Student: The target is an N-acetyltransferase domain-containing protein: MIRMARPSDAKAIAQVHVSSWQDAYRDLMPAEYLNSLEANLAQRESFWVRSIESGEPCVLVAELNEQVVGWISVGASRDEDITGGNAGEVMSIYVLARYWQTGVGSALWEAGLQYLLKQGYQRLTLWVLTRNERAIRFYRKAGCVEQAGSERNLERGGVALVEVRYELPFSRSR

The starting minibinder is: MSAIERRAKEVAESFSPKILFDEMLDKVAEAVRDLGMRSDSEFRELGAGLKENYDFDDDLMLSFLIKEARAQ

Computed backbone of the complex, before any changes:
């Protein structure tokens, strides 16, 4: 079941965020860094209360058996090279690892896509670590294509990482 | 170094390890008022300065922090 997030979901959203990072990035980031993320749960919860109350970005949750098991955040592109306001962005999508490959991620993706379409965007973009093979396979199956030349460097936990931007054009004839 | 860059560094360095979002917002909003910030380019500069001097786990938190500080 996909629904709009409520402020009362903030703690669950923060917990899913940390848990999903620890599982998704286990082989990409230092274990000490990933373990340290739990110390930030109160900060993350306080942020999510404010973000959800504001309504921007749009946050949708997947709820199963009265528990939040995943979420997606979508809104206007934040990238400076995208002008004219014609692109949306999938800013984050996270699902608890025990719900991977159960359709939860696809349901969140479809709901986020429908939101962006209703807002009038002509395409969506997202950033993904080049070594996150699971996420890249998911985005490619959803129809996203890599933007050539978009690679950018970042650091997490003292480790150099590379992100690449993917995009999905929306079609009027669909 | 611009006044915005200098102030962004000072603010980010004042973030204790367990600072709550509301506390971050109070500090950033004070800087915005003190500097009389108005333009989009000034807020982009503030955001860049904060990002260079504090590990925001998610750029969403940073972008929302700037939006909220601007609205105050």
């Amino acid at each position: 079941m996909i629904r709009m997030a409520r402020p009362s979901d903030a703690k669950a959203i923060a917990q899913v965020h940390v848990s999903s990072w620890q599982d998704a990035y286990r082989d990409l980031m230092p274990a000490e860094y990933l373990n340290s993320l739990e110390a930030n749960l109160a900060q993350r919860e306080s942020f999510w209360v404010r973000s959800i109350e504001s309504g921007e970005p749009c946050v949708l949750v997947a709820e199963l058996n009265e528990q939040v098991v995943g979420w997606i955040s979508v809104g206007a592109s934040r990238d400076e090279d995208i002008t004219g306001g014609n692109a949306g962005e999938v800013m984050s999508i996270y699902v608890l690892a025990r719900y991977w490959q159960t359709g939860v991620g696809s349901a969140l993706w479809e709901a986020g896509l429908q939101y962006l379409l209703k807002q009038g965007y002509q395409r969506l973009t997202l950033w993904v670590l080049t070594r996150n093979e699971r996420a890249i396979r998911f985005y490619r199956k959803a129809g996203c294509v890599e933007q050539a030349g978009s690679e950018r460097n970042l650091e997490r936990g003292g480790v150099a990482l590379v992100e690449v931007r993917y995009e999905l054009p929306f079609s009027r004839s669909r | 170094m611009s006044a915005i860059e200098r102030r962004a560094k000072e603010v980010a360095e004042s973030f204790s390890p367990k600072i709550l979002f509301d506390e971050m917002l109070d500090k950033v909003a004070e800087a915005v008022r003190d500097l009389g910030m108005r333009s989009d380019s000034e807020f982009r500069e503030l955001g860049a300065g904060l990002k260079e001097n504090y590990d925001f786990d998610d750029d969403l938190m940073l972008s929302f922090l700037i939006k909220e500080a601007r609205a105050q």

Tutor: Every structure and outcome here comes from computed predictions rather than measurements.

Student: Binder Phe64, in helix 4, rests against target Phe47, Arg50, Ser51 and Ser54. Is the Phe64Ile variant expected to keep, gain or lose binding?

Tutor: It is predicted to lose a great deal, and no reliable bound arrangement emerges. The smaller, branched isoleucine probably cannot cover this stretch of target helix as a flat ring does.

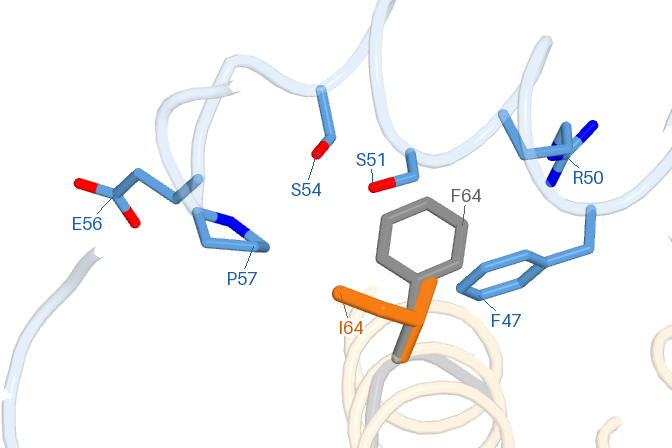
Phe64Ile near target Phe47, Arg50, Ser51 and Ser54, with the old side chain gray, the new one orange and target residues blue. Only one of the repeated predictions is pictured each time, with dashes for its possible hydrogen bonds; the discussion ignores those that don't recur across predictions.

Student: Binder Leu20, in a loop, touches target Ala42. Is Leu20Pro predicted to be better, worse or the same as the parent sequence, our best so far?

Tutor: Worse, with the binder's placement uncertain. Proline offers less reach and restricts the backbone, so it may distort the loop.

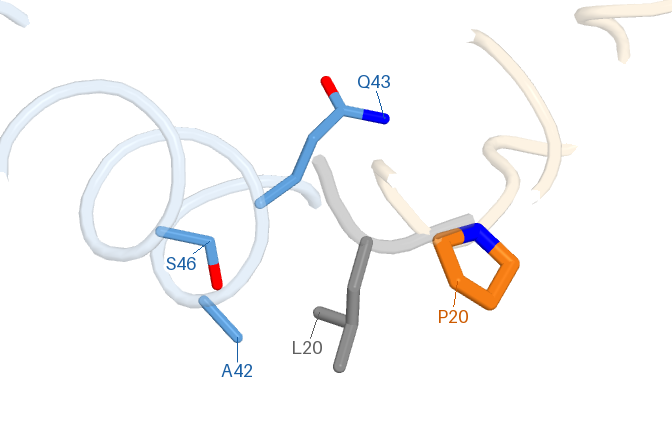
Leu20Pro beside target Ala42, Gln43 and Ser46.

Student: Binder Phe21, in helix 2, lies against target Ser46, Phe47 and Arg50, and its backbone hydrogen-bonds to that serine. Does Phe21Arg bind less well in the predictions?

Tutor: Yes, far less well, without a dependable complex. Arginine likely sacrifices aromatic packing while bringing positive charge close to target Arg50.

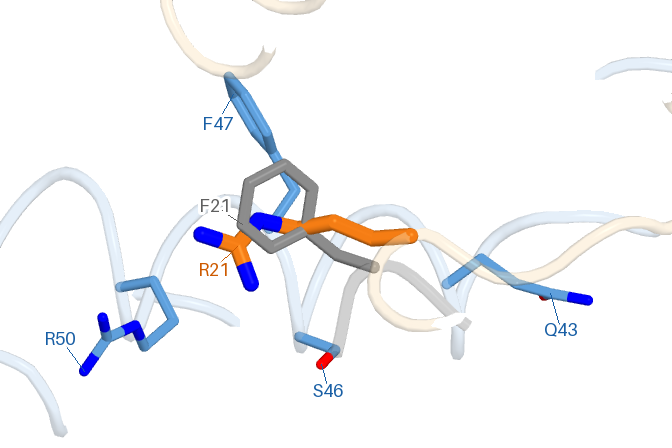
Phe21Arg with target Ser46, Phe47 and Arg50.

Student: Binder Met61, in helix 4, contacts target Gln43 and Phe47. Does Met61Val raise predicted binding?

Tutor: No, predicted binding falls, and the binder has no clear position. Valine is probably too short to fill methionine's space, and it is less comfortable in a helix.

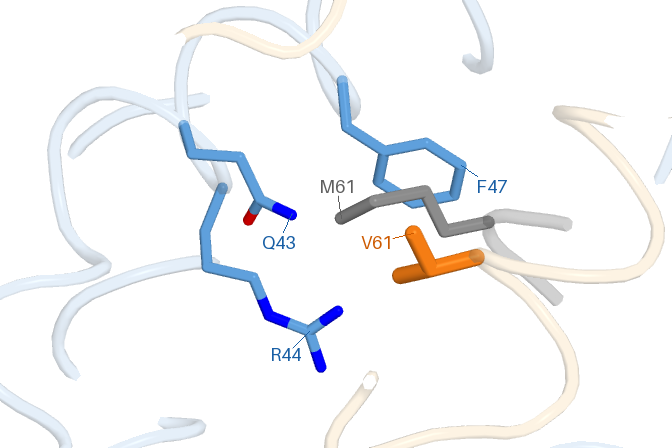
Met61Val near target Gln43, Arg44 and Phe47.

Student: Binder Met24, in helix 2, only grazes target Gln43. Would I regret ordering Met24Phe?

Tutor: Probably, as modelled binding gets far worse. No trustworthy arrangement appears, and so light a contact does not explain the loss. A rigid ring might disturb the binder's own packing.

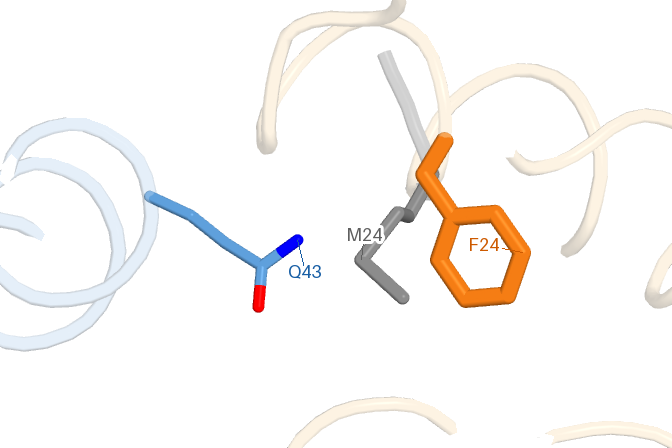
Met24Phe laid onto the parent's pose, beside target Gln43.

Student: Binder Asp58, in a loop, brushes target His17 and Ser92, while binder Phe64 covers the patch around target Phe47. Is Asp58Thr+Phe64Tyr expected to bind more tightly or more loosely?

Tutor: Much more loosely, by prediction, with no settled placement. Either the lost charge or the added ring hydroxyl could be responsible, and this variant cannot separate them.

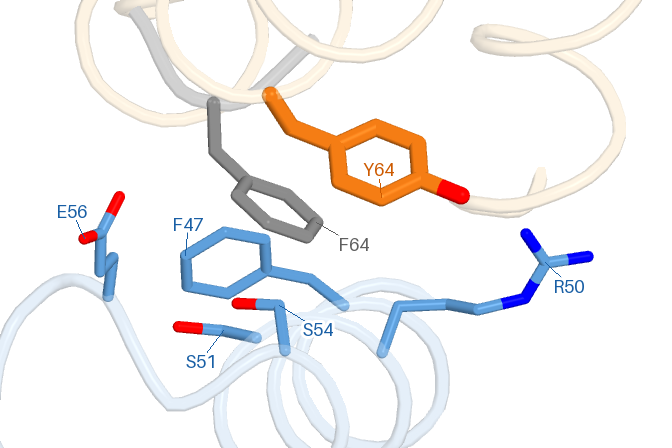
Phe64Tyr from the double variant, laid onto the parent's pose near target Phe47, Arg50, Ser51 and Ser54.

Student: Binder Lys67, in helix 4, forms a salt bridge with target Glu56. Should I expect Lys67Arg to keep, gain or lose binding?

Tutor: Expect a large gain. Arginine lies along target Glu56 and hydrogen-bonds to its backbone, in place of the salt bridge. Elsewhere, binder Arg44 gains a salt bridge to target Glu80 and binder Met61 meets target Arg44, while binder Asp55 loses its bridge to target Arg156. Arginine's broad tip, rich in hydrogen-bond donors, may anchor the target loop better. Lys67Arg joins the parent sequence.

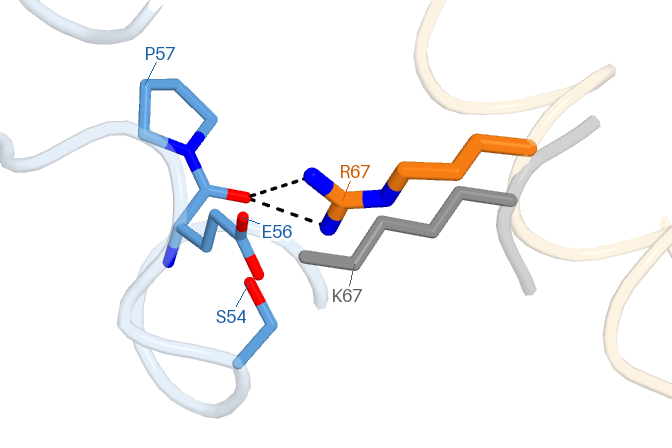
Lys67Arg alongside target Ser54, Glu56 and Pro57.

Student: In this new parent, binder Phe64 still covers target Phe47, Arg50, Ser51 and Ser54. Is Phe64Tyr alone computed to be better, worse or the same?

Tutor: Far worse. Tyrosine keeps those neighbours and adds a hydrogen bond to the backbone of target Arg50, so the contacts do not account for it. Perhaps that bond fails to repay the cost of stripping water from the hydroxyl.

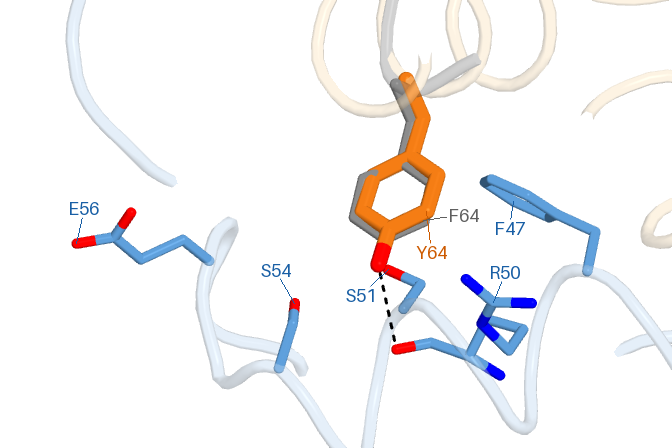
Phe64Tyr against target Phe47, Arg50, Ser51 and Ser54.

Student: Binder Asp58 now lightly touches target His17, Trp21 and Arg156. Is Asp58Ser predicted to bind less well than the parent sequence?

Tutor: Yes, much less well, and the modelled complex is unreliable. Those faint contacts say little, but the aspartate's negative charge may suit this arginine-rich part of the target, or help shape the binder loop.

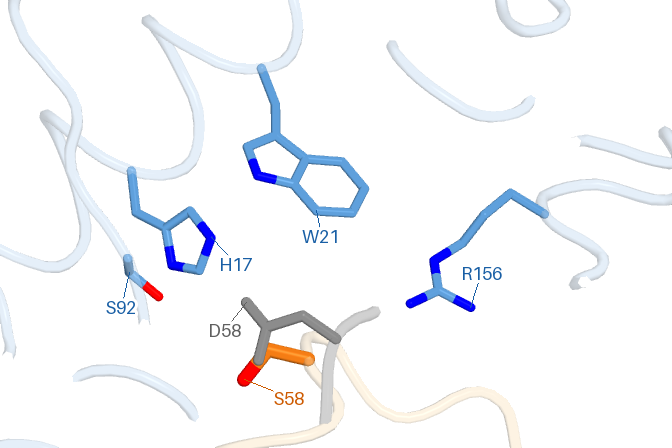
Asp58Ser laid onto the parent's pose, near target His17, Trp21, Ser92 and Arg156.

Student: Binder Met61 now nestles against target Gln43, Arg44 and Phe47. Does Met61Gln improve modelled binding?

Tutor: No, modelled binding drops sharply. Glutamine hydrogen-bonds to target Gln43 and still meets Phe47, but no longer Arg44, while binder Leu60 picks up target Pro57. A polar amide seems a poor substitute for methionine's nonpolar packing, despite similar length.

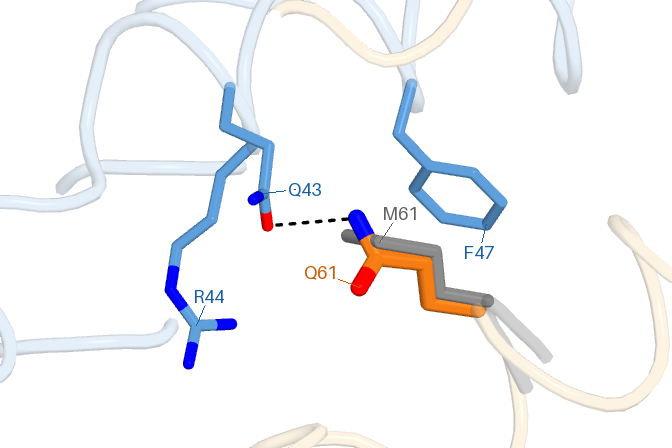
Met61Gln among target Gln43, Arg44 and Phe47.

Student: What about Met61Phe, replacing that same methionine against target Gln43, Arg44 and Phe47? Is that an order I would regret?

Tutor: Probably, since predicted binding is far worse and no convincing complex forms. Together with valuable clues from the valine and glutamine variants, this suggests the site needs a side chain that is at once long, flexible and nonpolar.

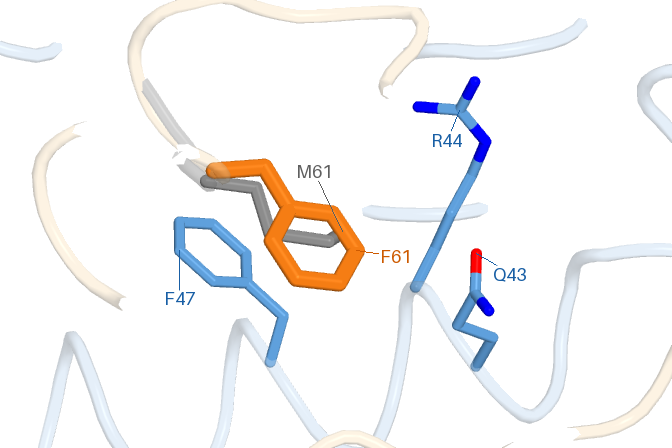
Met61Phe beside target Gln43, Arg44 and Phe47.

Student: Binder Ser63, in helix 4, hydrogen-bonds to target Arg78. Does Ser63Ile come out tighter or looser in the predictions?

Tutor: Far looser, with the predicted placement in doubt. Isoleucine's side chain cannot make that bond, and its bulk may crowd the arginine.

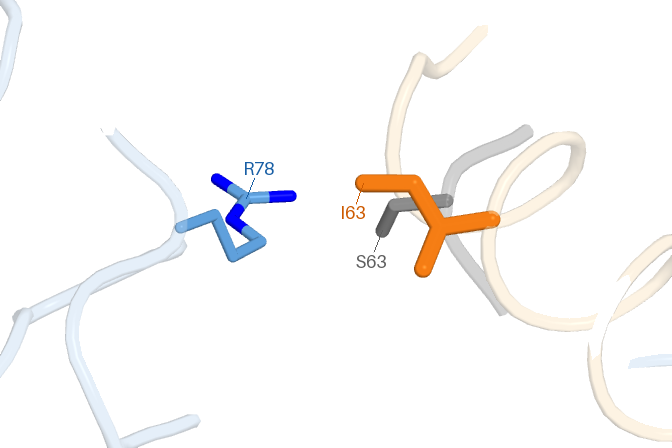
Ser63Ile next to target Arg78.

Student: Binder Leu60, also in helix 4, sits against target Phe47, Trp48 and Met91. Is Leu60Phe expected to keep, gain or lose binding?

Tutor: It is expected to lose binding. The ring keeps those partners and adds target Pro57, and binder Arg67 gains a hydrogen bond to target Ser54. However, binder Met61 loses its packing against target Gln43 and Arg44. The larger residue may fit only at its neighbour's expense.

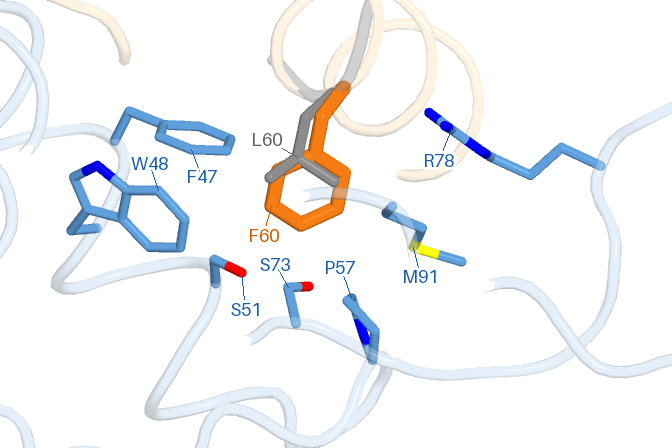
Leu60Phe with target Phe47, Trp48, Pro57 and Met91.

Student: In the binder's loops, the Ile19 backbone hydrogen-bonds to target Gln43, while binder Asp57 has a salt bridge to target Arg44 and a backbone hydrogen bond to target Arg156. Is Ile19Val+Asp57Ala predicted to be better, worse or the same?

Tutor: Better. Both backbone bonds survive, though the salt bridge goes. Target Arg156 gains a salt bridge from binder Asp55 and a hydrogen bond with the backbone of binder Phe56. Removing one charge from an acidic loop may let it settle more favorably, but neither mutation can be credited alone. Both enter the parent sequence.

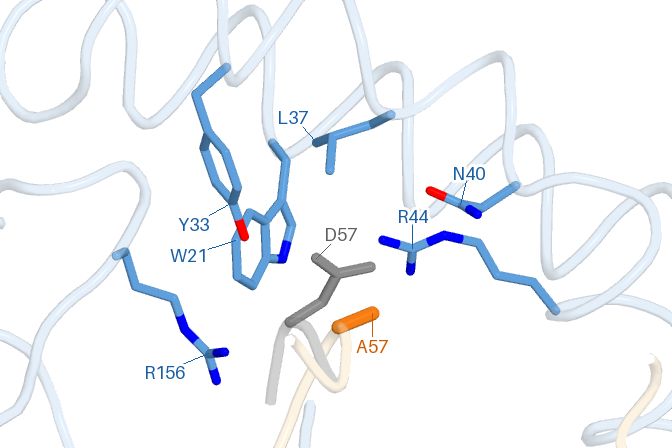
Asp57Ala from the double variant, near target Tyr33, Asn40, Arg44 and Arg156.

Student: Binder Phe56, in that acidic loop, engages target Arg156 through its backbone. Is Phe56Gln computed to bind less well?

Tutor: No, it is computed to bind better. Glutamine hydrogen-bonds to target Ser36, and its backbone now bonds to target Asn40 and Arg44. The backbone of binder Ser16 also reaches target Gln43, and binder Pro17 settles against target Ala39 and Asn40, although binder Asp55 loses its salt bridge to target Arg156. A polar side chain plausibly suits this polar helix surface and draws the loops in. Phe56Gln is carried forward.

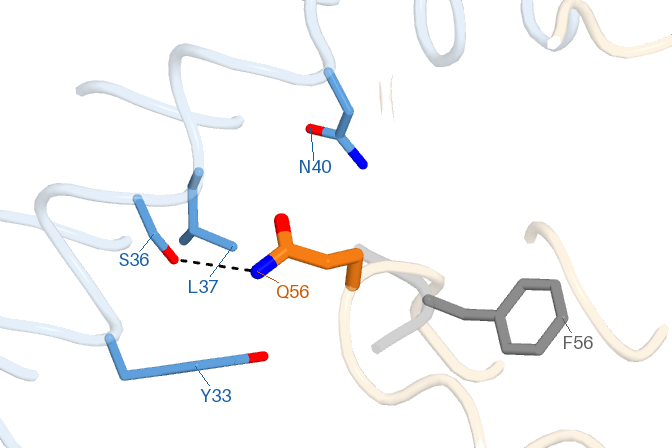
Phe56Gln near target Tyr33, Ser36, Leu37 and Asn40, with the parent binder laid onto the variant's pose.

Student: With those loop mutations in place, binder Phe64 still lies on target Phe47, Arg50, Ser51 and Ser54. Does Phe64Tyr increase predicted binding here?

Tutor: No, predicted binding is worse. Tyrosine again keeps the packing and bonds to the backbone of target Arg50, leaving no obvious cause. The repeated result suggests that this patch disfavors the hydroxyl itself.

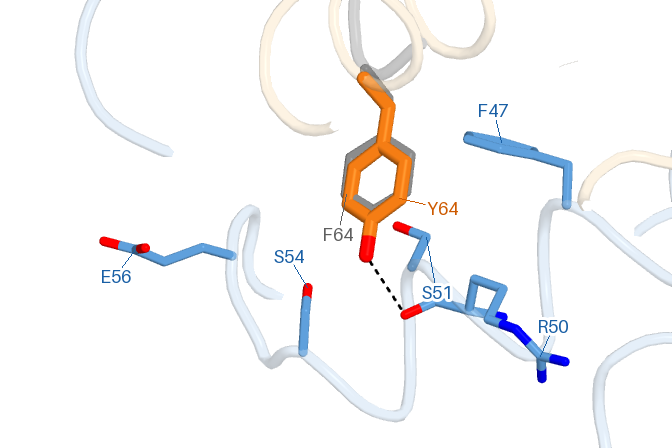
Phe64Tyr beside target Phe47, Arg50, Ser51 and Ser54.

Student: Binder Tyr54, in a loop, leans on target Gln43 and hydrogen-bonds to it. Is Tyr54Ser expected to bind more tightly or more loosely than the parent sequence?

Tutor: Much more loosely, in the prediction. Serine makes no lasting target contact. Binder Asp59 gains a salt bridge to target Arg156, but binder Asp55 and Ala57 lose their backbone bonds to that arginine, and binder Gln56 loses its backbone bond to target Asn40. The tyrosine probably braces the whole loop.

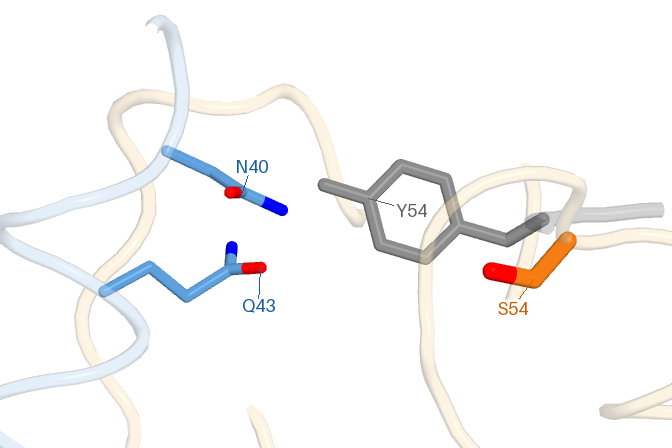
Tyr54Ser near target Asn40 and Gln43.

Student: Which design comes out best overall?

Tutor: The one carrying Ile19Val+Phe56Gln+Asp57Ala+Lys67Arg. It is predicted to bind far better than the starting design, with a confidently modelled interface. Its sequence is: MSAIERRAKEVAESFSPKVLFDEMLDKVAEAVRDLGMRSDSEFRELGAGLKENYDQADDLMLSFLIREARAQ

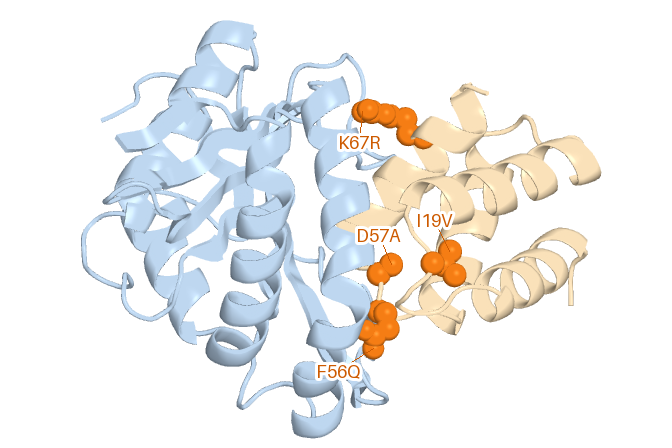
The whole final complex, with the target pale blue, the binder pale orange and side chains that differ from the start as orange spheres.

Student: What does this target want from a binder?

Tutor: The predictions favor a closely fitted nonpolar core around target Phe47. On the binder, that means phenylalanine at 21 and 64, leucine at 60 and flexible methionine at 61, with Leu20 and Met24 retained nearby.

Around that core, they favor specific polar partners: binder Arg67 for the backbone of target Glu56, binder Ser63 for target Arg78, binder Tyr54 for target Gln43, and binder Gln56 for target Ser36. Binder Asp58 is worth keeping too, since it ends up bonded to target His17 and Arg44. Binder positions 19 and 57 interact through their backbones, and valine and alanine are favored there as a pair. Salt bridges from binder Asp22 to target Arg50 and from binder Arg44 to target Glu80 are present, though no variant tests them.

The predictions argue against shrinking, enlarging or adding polarity to the core, putting proline at binder position 20, or trimming binder Tyr54 or Asp58 to serine. They also caution against trusting an extra hydrogen bond, since tyrosine at 64 and glutamine at 61 each add one and still lower predicted binding.